# Antibody replacements against a DUF2007 domain-containing protein

The target is a DUF2007 domain-containing protein from Flavobacteriales: MSELVILLQSSYLYEIEIAKSKLASRDIPSYVKNEFVNNVAVFPMSQNYVLVVSENDLEEAKKILEEDDSVDESEML

The starting antibody Fv, numbered sequentially along each chain: VH: QVQLLQSGAELVRPGASVTLSCKASGYTFAKYAIHWVKQTPVRGLDWIGAFLALEGNDASNQKVKGRAILTADKSSSTAYMELRSLTSEDSAVYYCTRDVNIFILGVWGTGTTVTVSS VL: DVLMTQTPLSLPVSLGGQASISCRSSQSLVQKSLIPKLEWYLQKPGQSPKLLIYKVSNRFSGVPDRFSGSGSGTDFTLKISRVETEDLGVYYCFQGTHPPKTFGGGTKLEIK

The two are predicted to dock like this:
Amino acid sequence: MSELVILLQSSYLYEIEIAKSKLASRDIPSYVKNEFVNNVAVFPMSQNYVLVVSENDLEEAKKILEEDDSVDESEML
Amino acid sequence: QVQLLQSGAELVRPGASVTLSCKASGYTFAKYAIHWVKQTPVRGLDWIGAFLALEGNDASNQKVKGRAILTADKSSSTAYMELRSLTSEDSAVYYCTRDVNIFILGVWGTGTTVTVSS
Amino acid sequence: DVLMTQTPLSLPVSLGGQASISCRSSQSLVQKSLIPKLEWYLQKPGQSPKLLIYKVSNRFSGVPDRFSGSGSGTDFTLKISRVETEDLGVYYCFQGTHPPKTFGGGTKLEIK
């Protein structure tokens, strides 16, 4: 059983939702954690969203999030 | 090909409202945020906010909270920004832009010039 | 708000020369678990801004390798080797790490 590790942190919920949607389309489960908003021994009180994945998926998930989704690819020509 | 087509120039009176549009094509509109950026000679580029149609989420610069309303119409793949209670300080070029991924603003519209004059 | 301070405000260069533009943030952009959102944009006269560099040092697709970004923490630099006429315009740094997202004030690259 793999551990869940942090893939992405953001103060913007919409960024987490985009990442989660991209991972879901590639069949990679991901989960949002809200713990940092109310449990701030290490962090300032602020909105902070954390997206976690299985450690086994981490490297593939990072690649997916960094893919250039613009249509400026040579294959389109 | 990902493209953002912005509405034409607007000439408006102080105190009025205006709605700018940004029609997207070439991608799944709801899955990417549309950002709005204001440009003036004095301040340069100012981030206004972003809207993600998938979940109806927005994020706005607090300085424009309540005056800039971000929305979208999924069926027409069009993002909107309504600017309310206009003053001469709102005269600017307004860009819409989309994330290439969650890290960068790689696709930009051509801009809409708004002129507020009495 | 995170203030992004660019220097110089105006940078005259000779064609074929080298340019160096500084951007300093009022708060650190380095986070252990966060991807740094420090970017450089070029706006040529009469055009929309265009992305050059993201994640401090990554060149965006189609950007020549004579553009390079570096830095960490609060200090970031864009370097342009062998300046060409197509490089003229206003360069902006941008941070997306801390709300609200903010741009630097711009650096105008111009011919001596």

All structures and outcomes here are computed predictions, untested by experiment.

## VH Phe103 to Ile and VL Lys101 to Trp

Suppose both replacements are present. Does the antibody become a poorer binder?

Result: Yes, a far poorer one, by prediction. In the starting baseline, VH Phe103 rests against target Glu66, while VL Lys101 contacts target Tyr12 and forms a salt bridge with Glu15. The variant has no reliable pose. Losing the positive charge may matter, but the replacements cannot be judged separately.

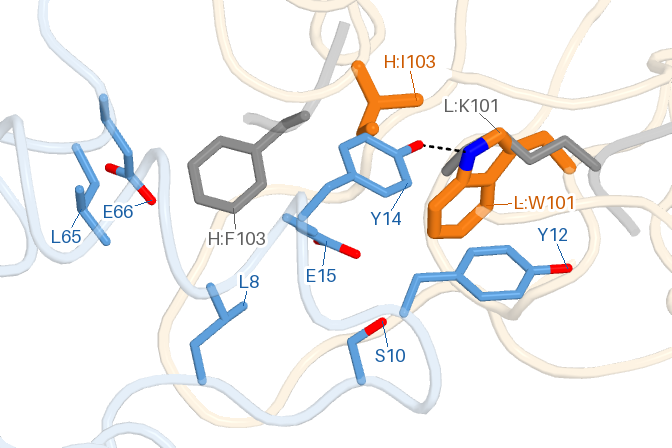
VL Lys101 to Trp and VH Phe103 to Ile near target Tyr12, Glu15 and Glu66, with old side chains gray, new ones orange and target residues blue. Only one of the repeated predictions is pictured each time, with dashes for its possible hydrogen bonds; the discussion ignores those that don't recur across predictions.

## VH Ala33 to Trp and VH Ala50 to Trp

Is this pair worth keeping for binding?

Result: No, predicted binding declines sharply. Both alanines lie against target Tyr14, and with tryptophans the model finds no convincing placement. The bulky rings probably take up space the tyrosine needs.

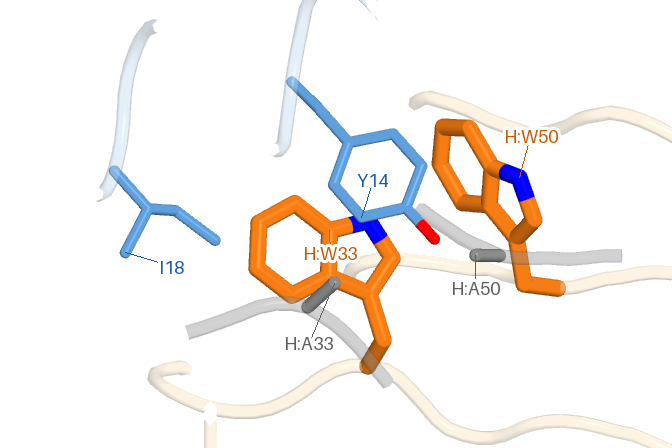
VH Ala33 to Trp and Ala50 to Trp, with target Tyr14 and Ile18.

## VH Glu55 to Asp

What's the verdict on this CDR-H2 replacement?

Result: Neutral, with predicted binding about unchanged. The shorter side chain stops packing against target Glu17 but still holds a negative charge near it, so any repulsion likely persists.

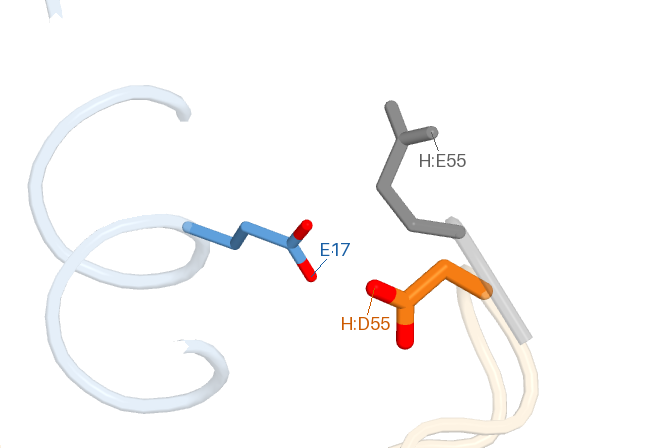
VH Glu55 to Asp, with target Glu17.

## VH Tyr32 to His and VL Lys32 to Ser

Suppose both CDR1 loops change this way. Does binding suffer?

Result: No, it is predicted to improve, and this variant becomes the baseline. VH His32 stays against target Asp69 but gives up the tyrosine's hydrogen bond to it and its contact with target Lys22. VL Ser32 grazes target Gln9, where the lysine had no lasting contact.

Elsewhere, VH Arg98 gains a salt bridge to target Asp69, and VH Ile102 reaches target Glu15 and Ala19. The smaller ring may let the arginine approach, though neither replacement is tested alone.

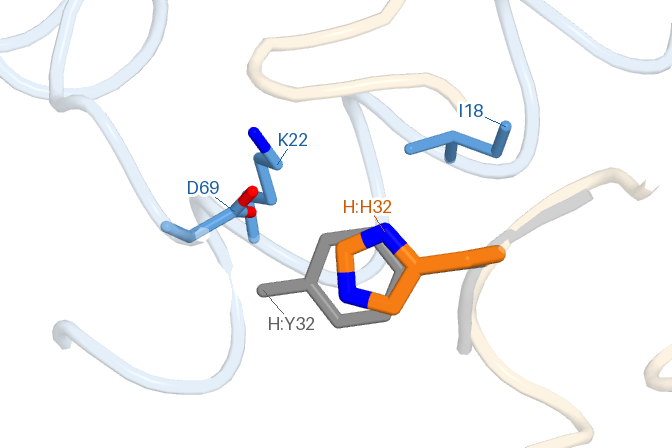
VH Tyr32 to His, with target Ile18, Lys22 and Asp69.

## VL Ser61 to Thr

Would this replacement be worth adopting?

Result: Not especially; predicted binding barely changes. Threonine turns a faint touch on target Asp68 into a hydrogen bond, but VH Gln1 loses its bond to target Asp72 and VH Ile102 leaves target Glu15. These changes may cancel out.

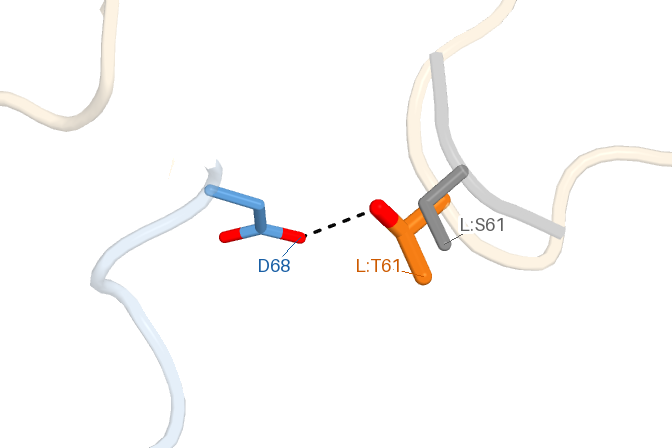
VL Ser61 to Thr, with target Asp68.

## VH Asn57 to Met

What's the verdict on methionine at this CDR-H2 position?

Result: Neutral in the model. Asparagine contacts target Tyr14, and the longer methionine also reaches Leu13 and Glu17. CDR-H3 trades some contacts for others, and the wider coverage brings no net benefit.

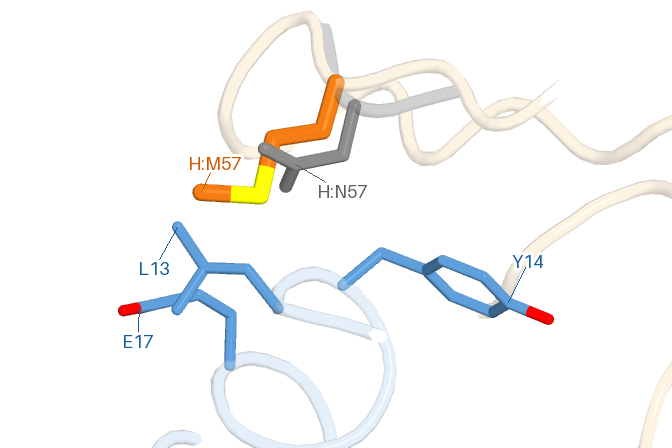
VH Asn57 to Met, with target Leu13, Tyr14 and Glu17.

## VL Asn58 to Asp

Suppose CDR-L2 carries this acid. Is the binder poorer?

Result: No, it is expected to be about as good as before. Neither residue holds a steady contact with the target, which may explain why the added charge is tolerated.

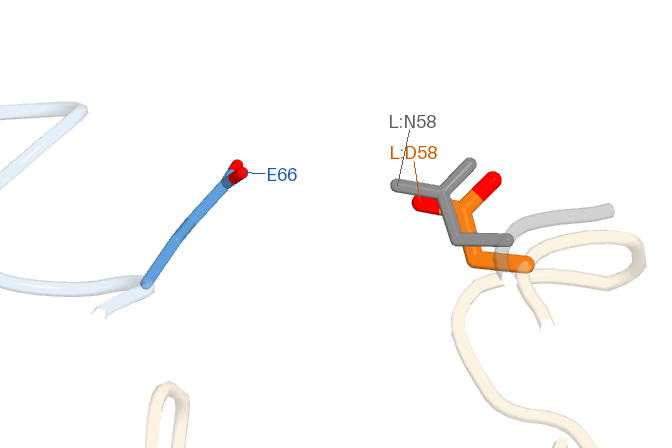
VL Asn58 to Asp, with target Glu66.

## VH Asn57 to Ser and VL Lys101 to Pro

Are these replacements worth keeping?

Result: No, predicted binding falls steeply, with no dependable pose. VH Asn57 normally touches target Tyr14. At VL 101, proline lacks both the charge that pairs with target Glu15 and a backbone NH, putting the backbone hydrogen bond to target Tyr12 at risk. Serine's share in the decline is unknown.

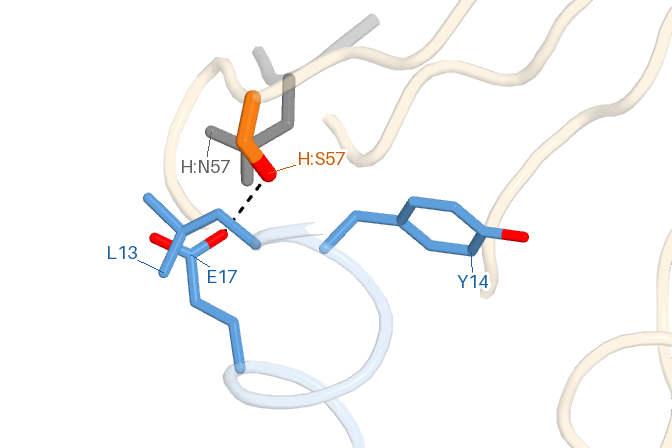
VH Asn57 to Ser, with target Leu13, Tyr14 and Glu17.

## VH Ala59 to Ser and VL Lys101 to His

What's the verdict on this combination?

Result: Unfavourable, with much weaker predicted binding and no trustworthy pose. Serine puts a hydroxyl where alanine meets target Tyr12 and Tyr14. Histidine, shorter than lysine and mostly uncharged, is a poor partner for target Glu15. Every variant lacking VL Lys101 fares badly, which suggests it matters, although each carries another replacement.

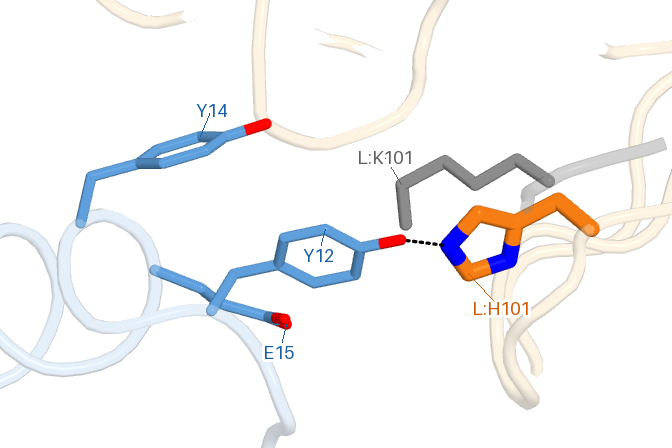
VL Lys101 to His, with target Tyr12, Tyr14 and Glu15.

## VH Asn57 to Thr

Suppose threonine takes this position. Does binding weaken?

Result: No, the model favors it, and it joins the baseline. Threonine keeps the contact with target Tyr14, adds Leu13 and Glu17, and hydrogen-bonds to Glu17. VH Val2 also reaches target Val71. Methionine covers the same residues as threonine without a gain, so the hydrogen bond is a plausible difference.

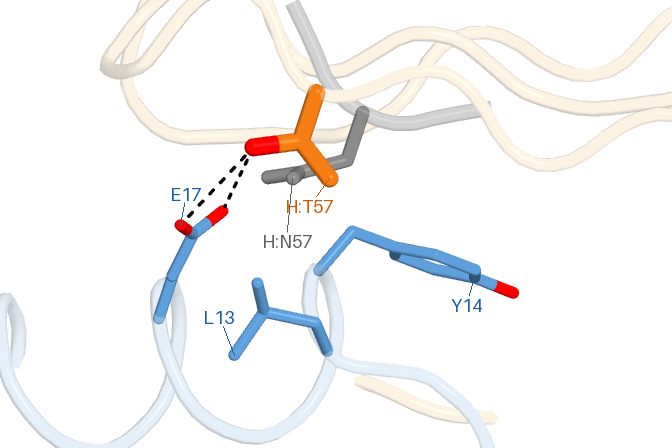
VH Asn57 to Thr, with target Leu13, Tyr14 and Glu17.

## VH Asn101 to Tyr and VL Leu34 to Gly

Would this pair be worth adopting?

Result: Not especially; computed binding hardly moves. Like asparagine, the CDR-H3 tyrosine touches target Glu66 and bonds through its backbone to target Asp69. Glycine drops the leucine's contact with target Gln9, and VL Lys55 loses its salt bridge to target Glu66. Those contacts appear dispensable in this variant.

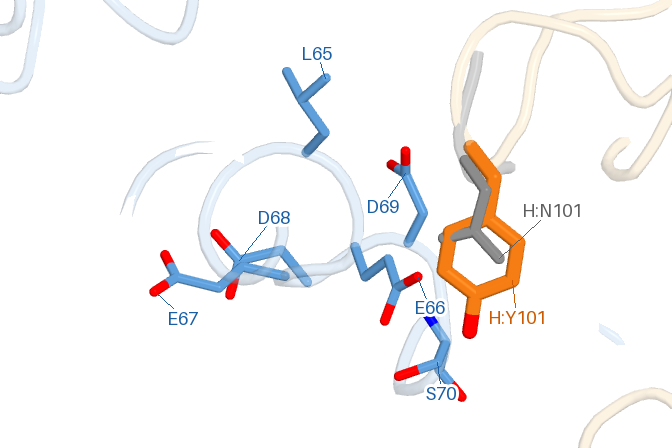
VH Asn101 to Tyr, with the target stretch from Leu65 to Ser70.

## VH Ala50 to Pro

What's the verdict on proline here?

Result: Unfavourable, with weaker predicted binding. Proline still meets target Tyr14, but VH Thr57 loses target Leu13, Tyr14 and its hydrogen bond to Glu17. The rigid ring may distort CDR-H2.

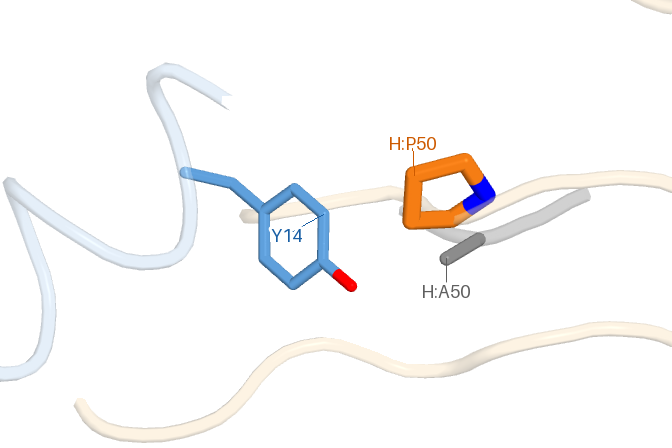
VH Ala50 to Pro, with target Tyr14.

## VH Asp99 to Trp and VL Gly96 to Ala

Suppose both CDR3 loops change this way. Is the binder poorer?

Result: Yes, far poorer in the model. Tryptophan removes a negative charge near target Asp69 and contacts target Tyr14, Glu15 and Ile18, while alanine loses glycine's slight touch on target Tyr12. VH Leu52 and Thr57 part from target Glu17 and Leu13, respectively. Added bulk at either position may unsettle the fit.

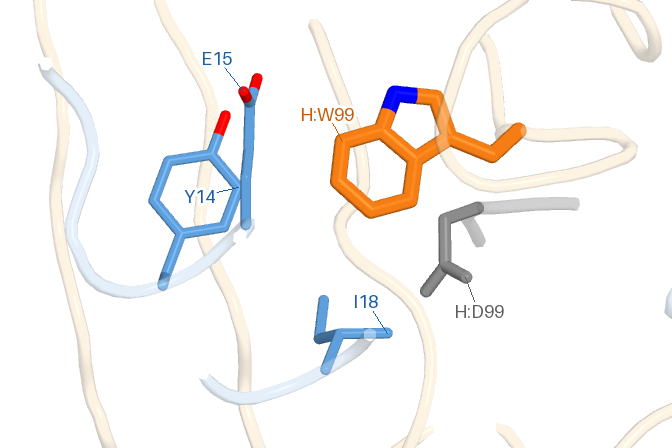
VH Asp99 to Trp, with target Tyr14, Glu15 and Ile18.

## VH Gly26 to His and VH Asn101 to Ser

Are these replacements worth keeping?

Result: Not especially; predicted binding stays about level. Histidine rests on target Asp72, which glycine only brushes. Serine keeps the backbone bond to target Asp69 and adds hydrogen bonds to target Lys22, Leu65 and Glu66. Since tyrosine also preserves the Asp69 bond, the backbone may matter more than the side chain at VH 101.

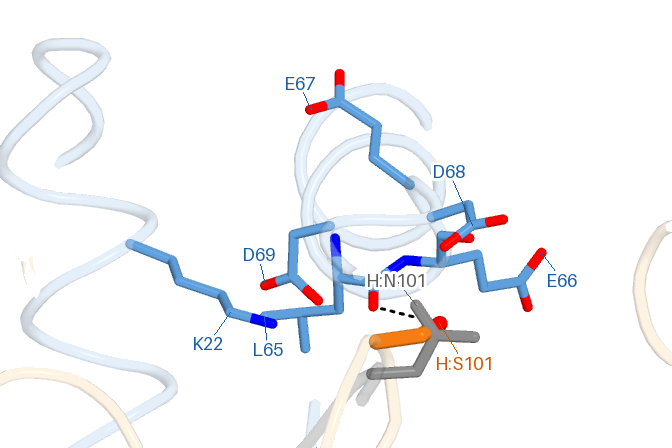
VH Asn101 to Ser, with target Lys22 and Leu65 through Asp69.

## VH Ala59 to Asn

What's the verdict on this replacement?

Result: Unfavourable; modelled binding weakens. Asparagine keeps alanine's contacts with target Tyr12 and Tyr14, and new ones appear elsewhere, so the contacts do not explain the decline. A larger, polar group may sit poorly against the rings.

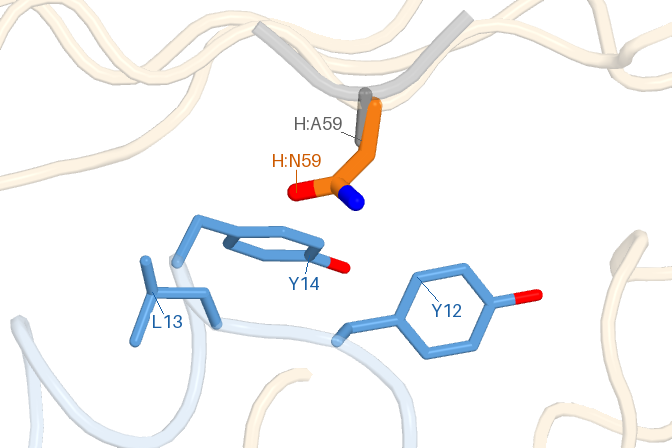
VH Ala59 to Asn, with target Tyr12, Leu13 and Tyr14.

## VH Ala59 to Ile

Suppose isoleucine sits there instead. Does binding suffer?

Result: Yes, greatly, according to the prediction. Isoleucine also touches both tyrosines, but VH Ala50 loses target Tyr14 and VH Leu52 loses target Glu17. With polar and nonpolar replacements both unfavourable, size is the likelier problem.

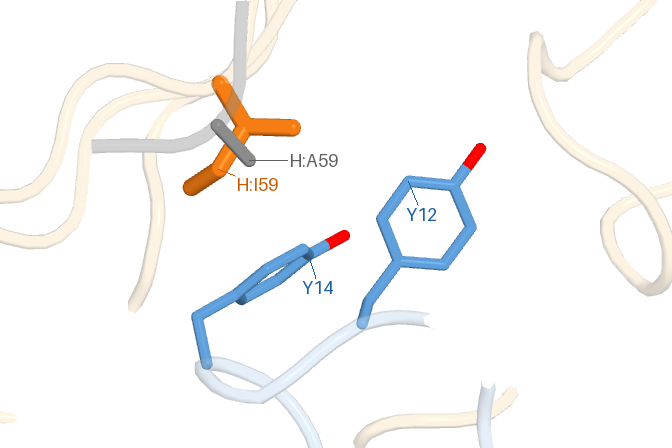
VH Ala59 to Ile, with target Tyr12 and Tyr14.

## VH Asp99 to Ile

Would this replacement be worth adopting?

Result: No, predicted binding declines. Isoleucine removes the like charge near target Asp69 and touches target Ile18, but VH Phe103, Val107 and Val2 lose target Glu15, Ser70 and Val71, respectively. The aspartate may help shape CDR-H3, which would also fit the tryptophan variant.

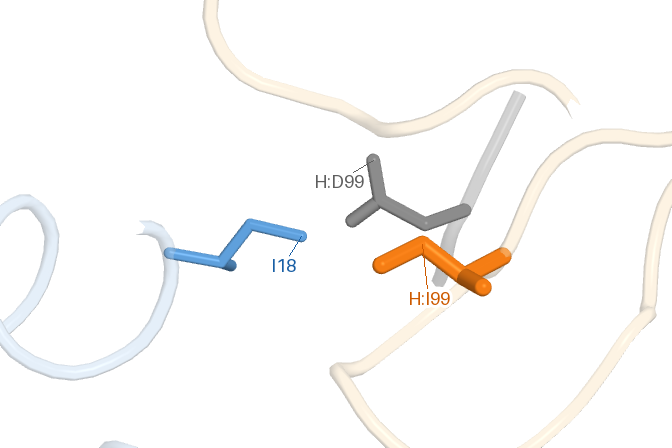
VH Asp99 to Ile, with target Ile18.

## VH Ala33 to Leu and VL Ser61 to Leu

What's the verdict on these leucines?

Result: Unfavourable, with much weaker predicted binding. VH Leu33 reaches target Ile18 as well as Tyr14, while VL Leu61 loses serine's light touch on target Asp68. The antibody shifts, and VH His35, Ala50 and Leu52 all lose target Tyr14. Crowding at VH 33 is a plausible cause, though it is not isolated.

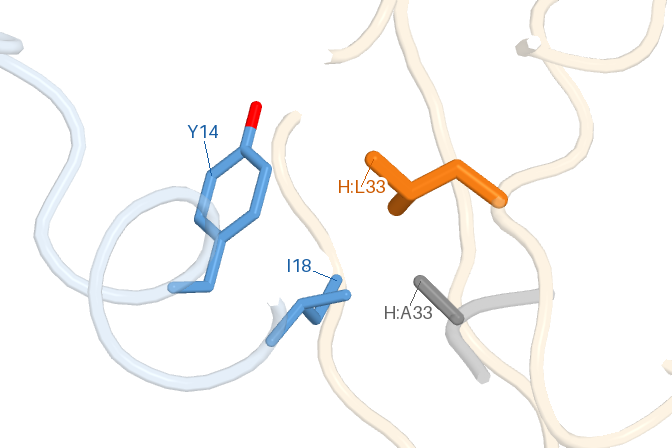
VH Ala33 to Leu, with target Tyr14 and Ile18.

## What this target wants from a binder

The best design carries VH Tyr32 to His, VL Lys32 to Ser and VH Asn57 to Thr: VH: QVQLLQSGAELVRPGASVTLSCKASGYTFAKHAIHWVKQTPVRGLDWIGAFLALEGTDASNQKVKGRAILTADKSSSTAYMELRSLTSEDSAVYYCTRDVNIFILGVWGTGTTVTVSS VL: DVLMTQTPLSLPVSLGGQASISCRSSQSLVQSSLIPKLEWYLQKPGQSPKLLIYKVSNRFSGVPDRFSGSGSGTDFTLKISRVETEDLGVYYCFQGTHPPKTFGGGTKLEIK

It is predicted to bind far better than the start, with moderate confidence in the interface.

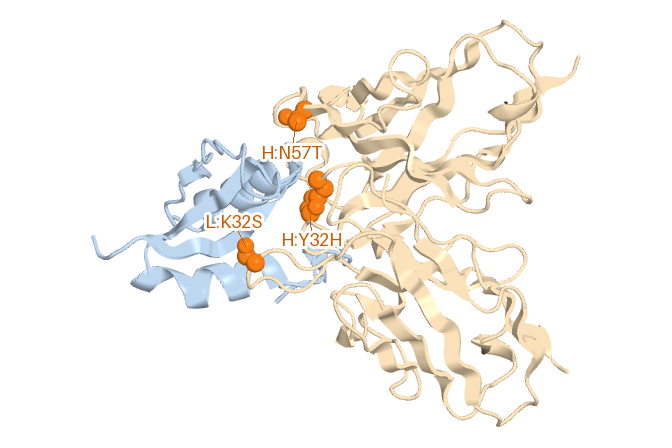
The whole final complex, with the target pale blue, the binder pale orange and side chains that differ from the start as orange spheres.

The predictions favor a close fit around target Tyr12 and Tyr14. Small alanines at VH 33, 50 and 59 appear to leave room for these rings, alongside VH His35, Trp47 and Leu52. At VH 57 they favor threonine, which both packs and hydrogen-bonds to target Glu17.

The target's acids meet positive side chains: Glu15 pairs with VL Lys37 and Lys101, and Asp69 with VH Arg98, a pairing that appears with VH His32 and VL Ser32 together. Hydrophobic VH Ile102 and Phe103 cover target Leu8, Ala19 and Leu65.

The predictions argue against extra bulk around target Tyr14, proline at VH 50, hydrophobic replacements for VH Asp99 and, less directly, giving up VL Lys101. Extra contacts near target Asp68 and Asp72 bring no predicted gain in these variants.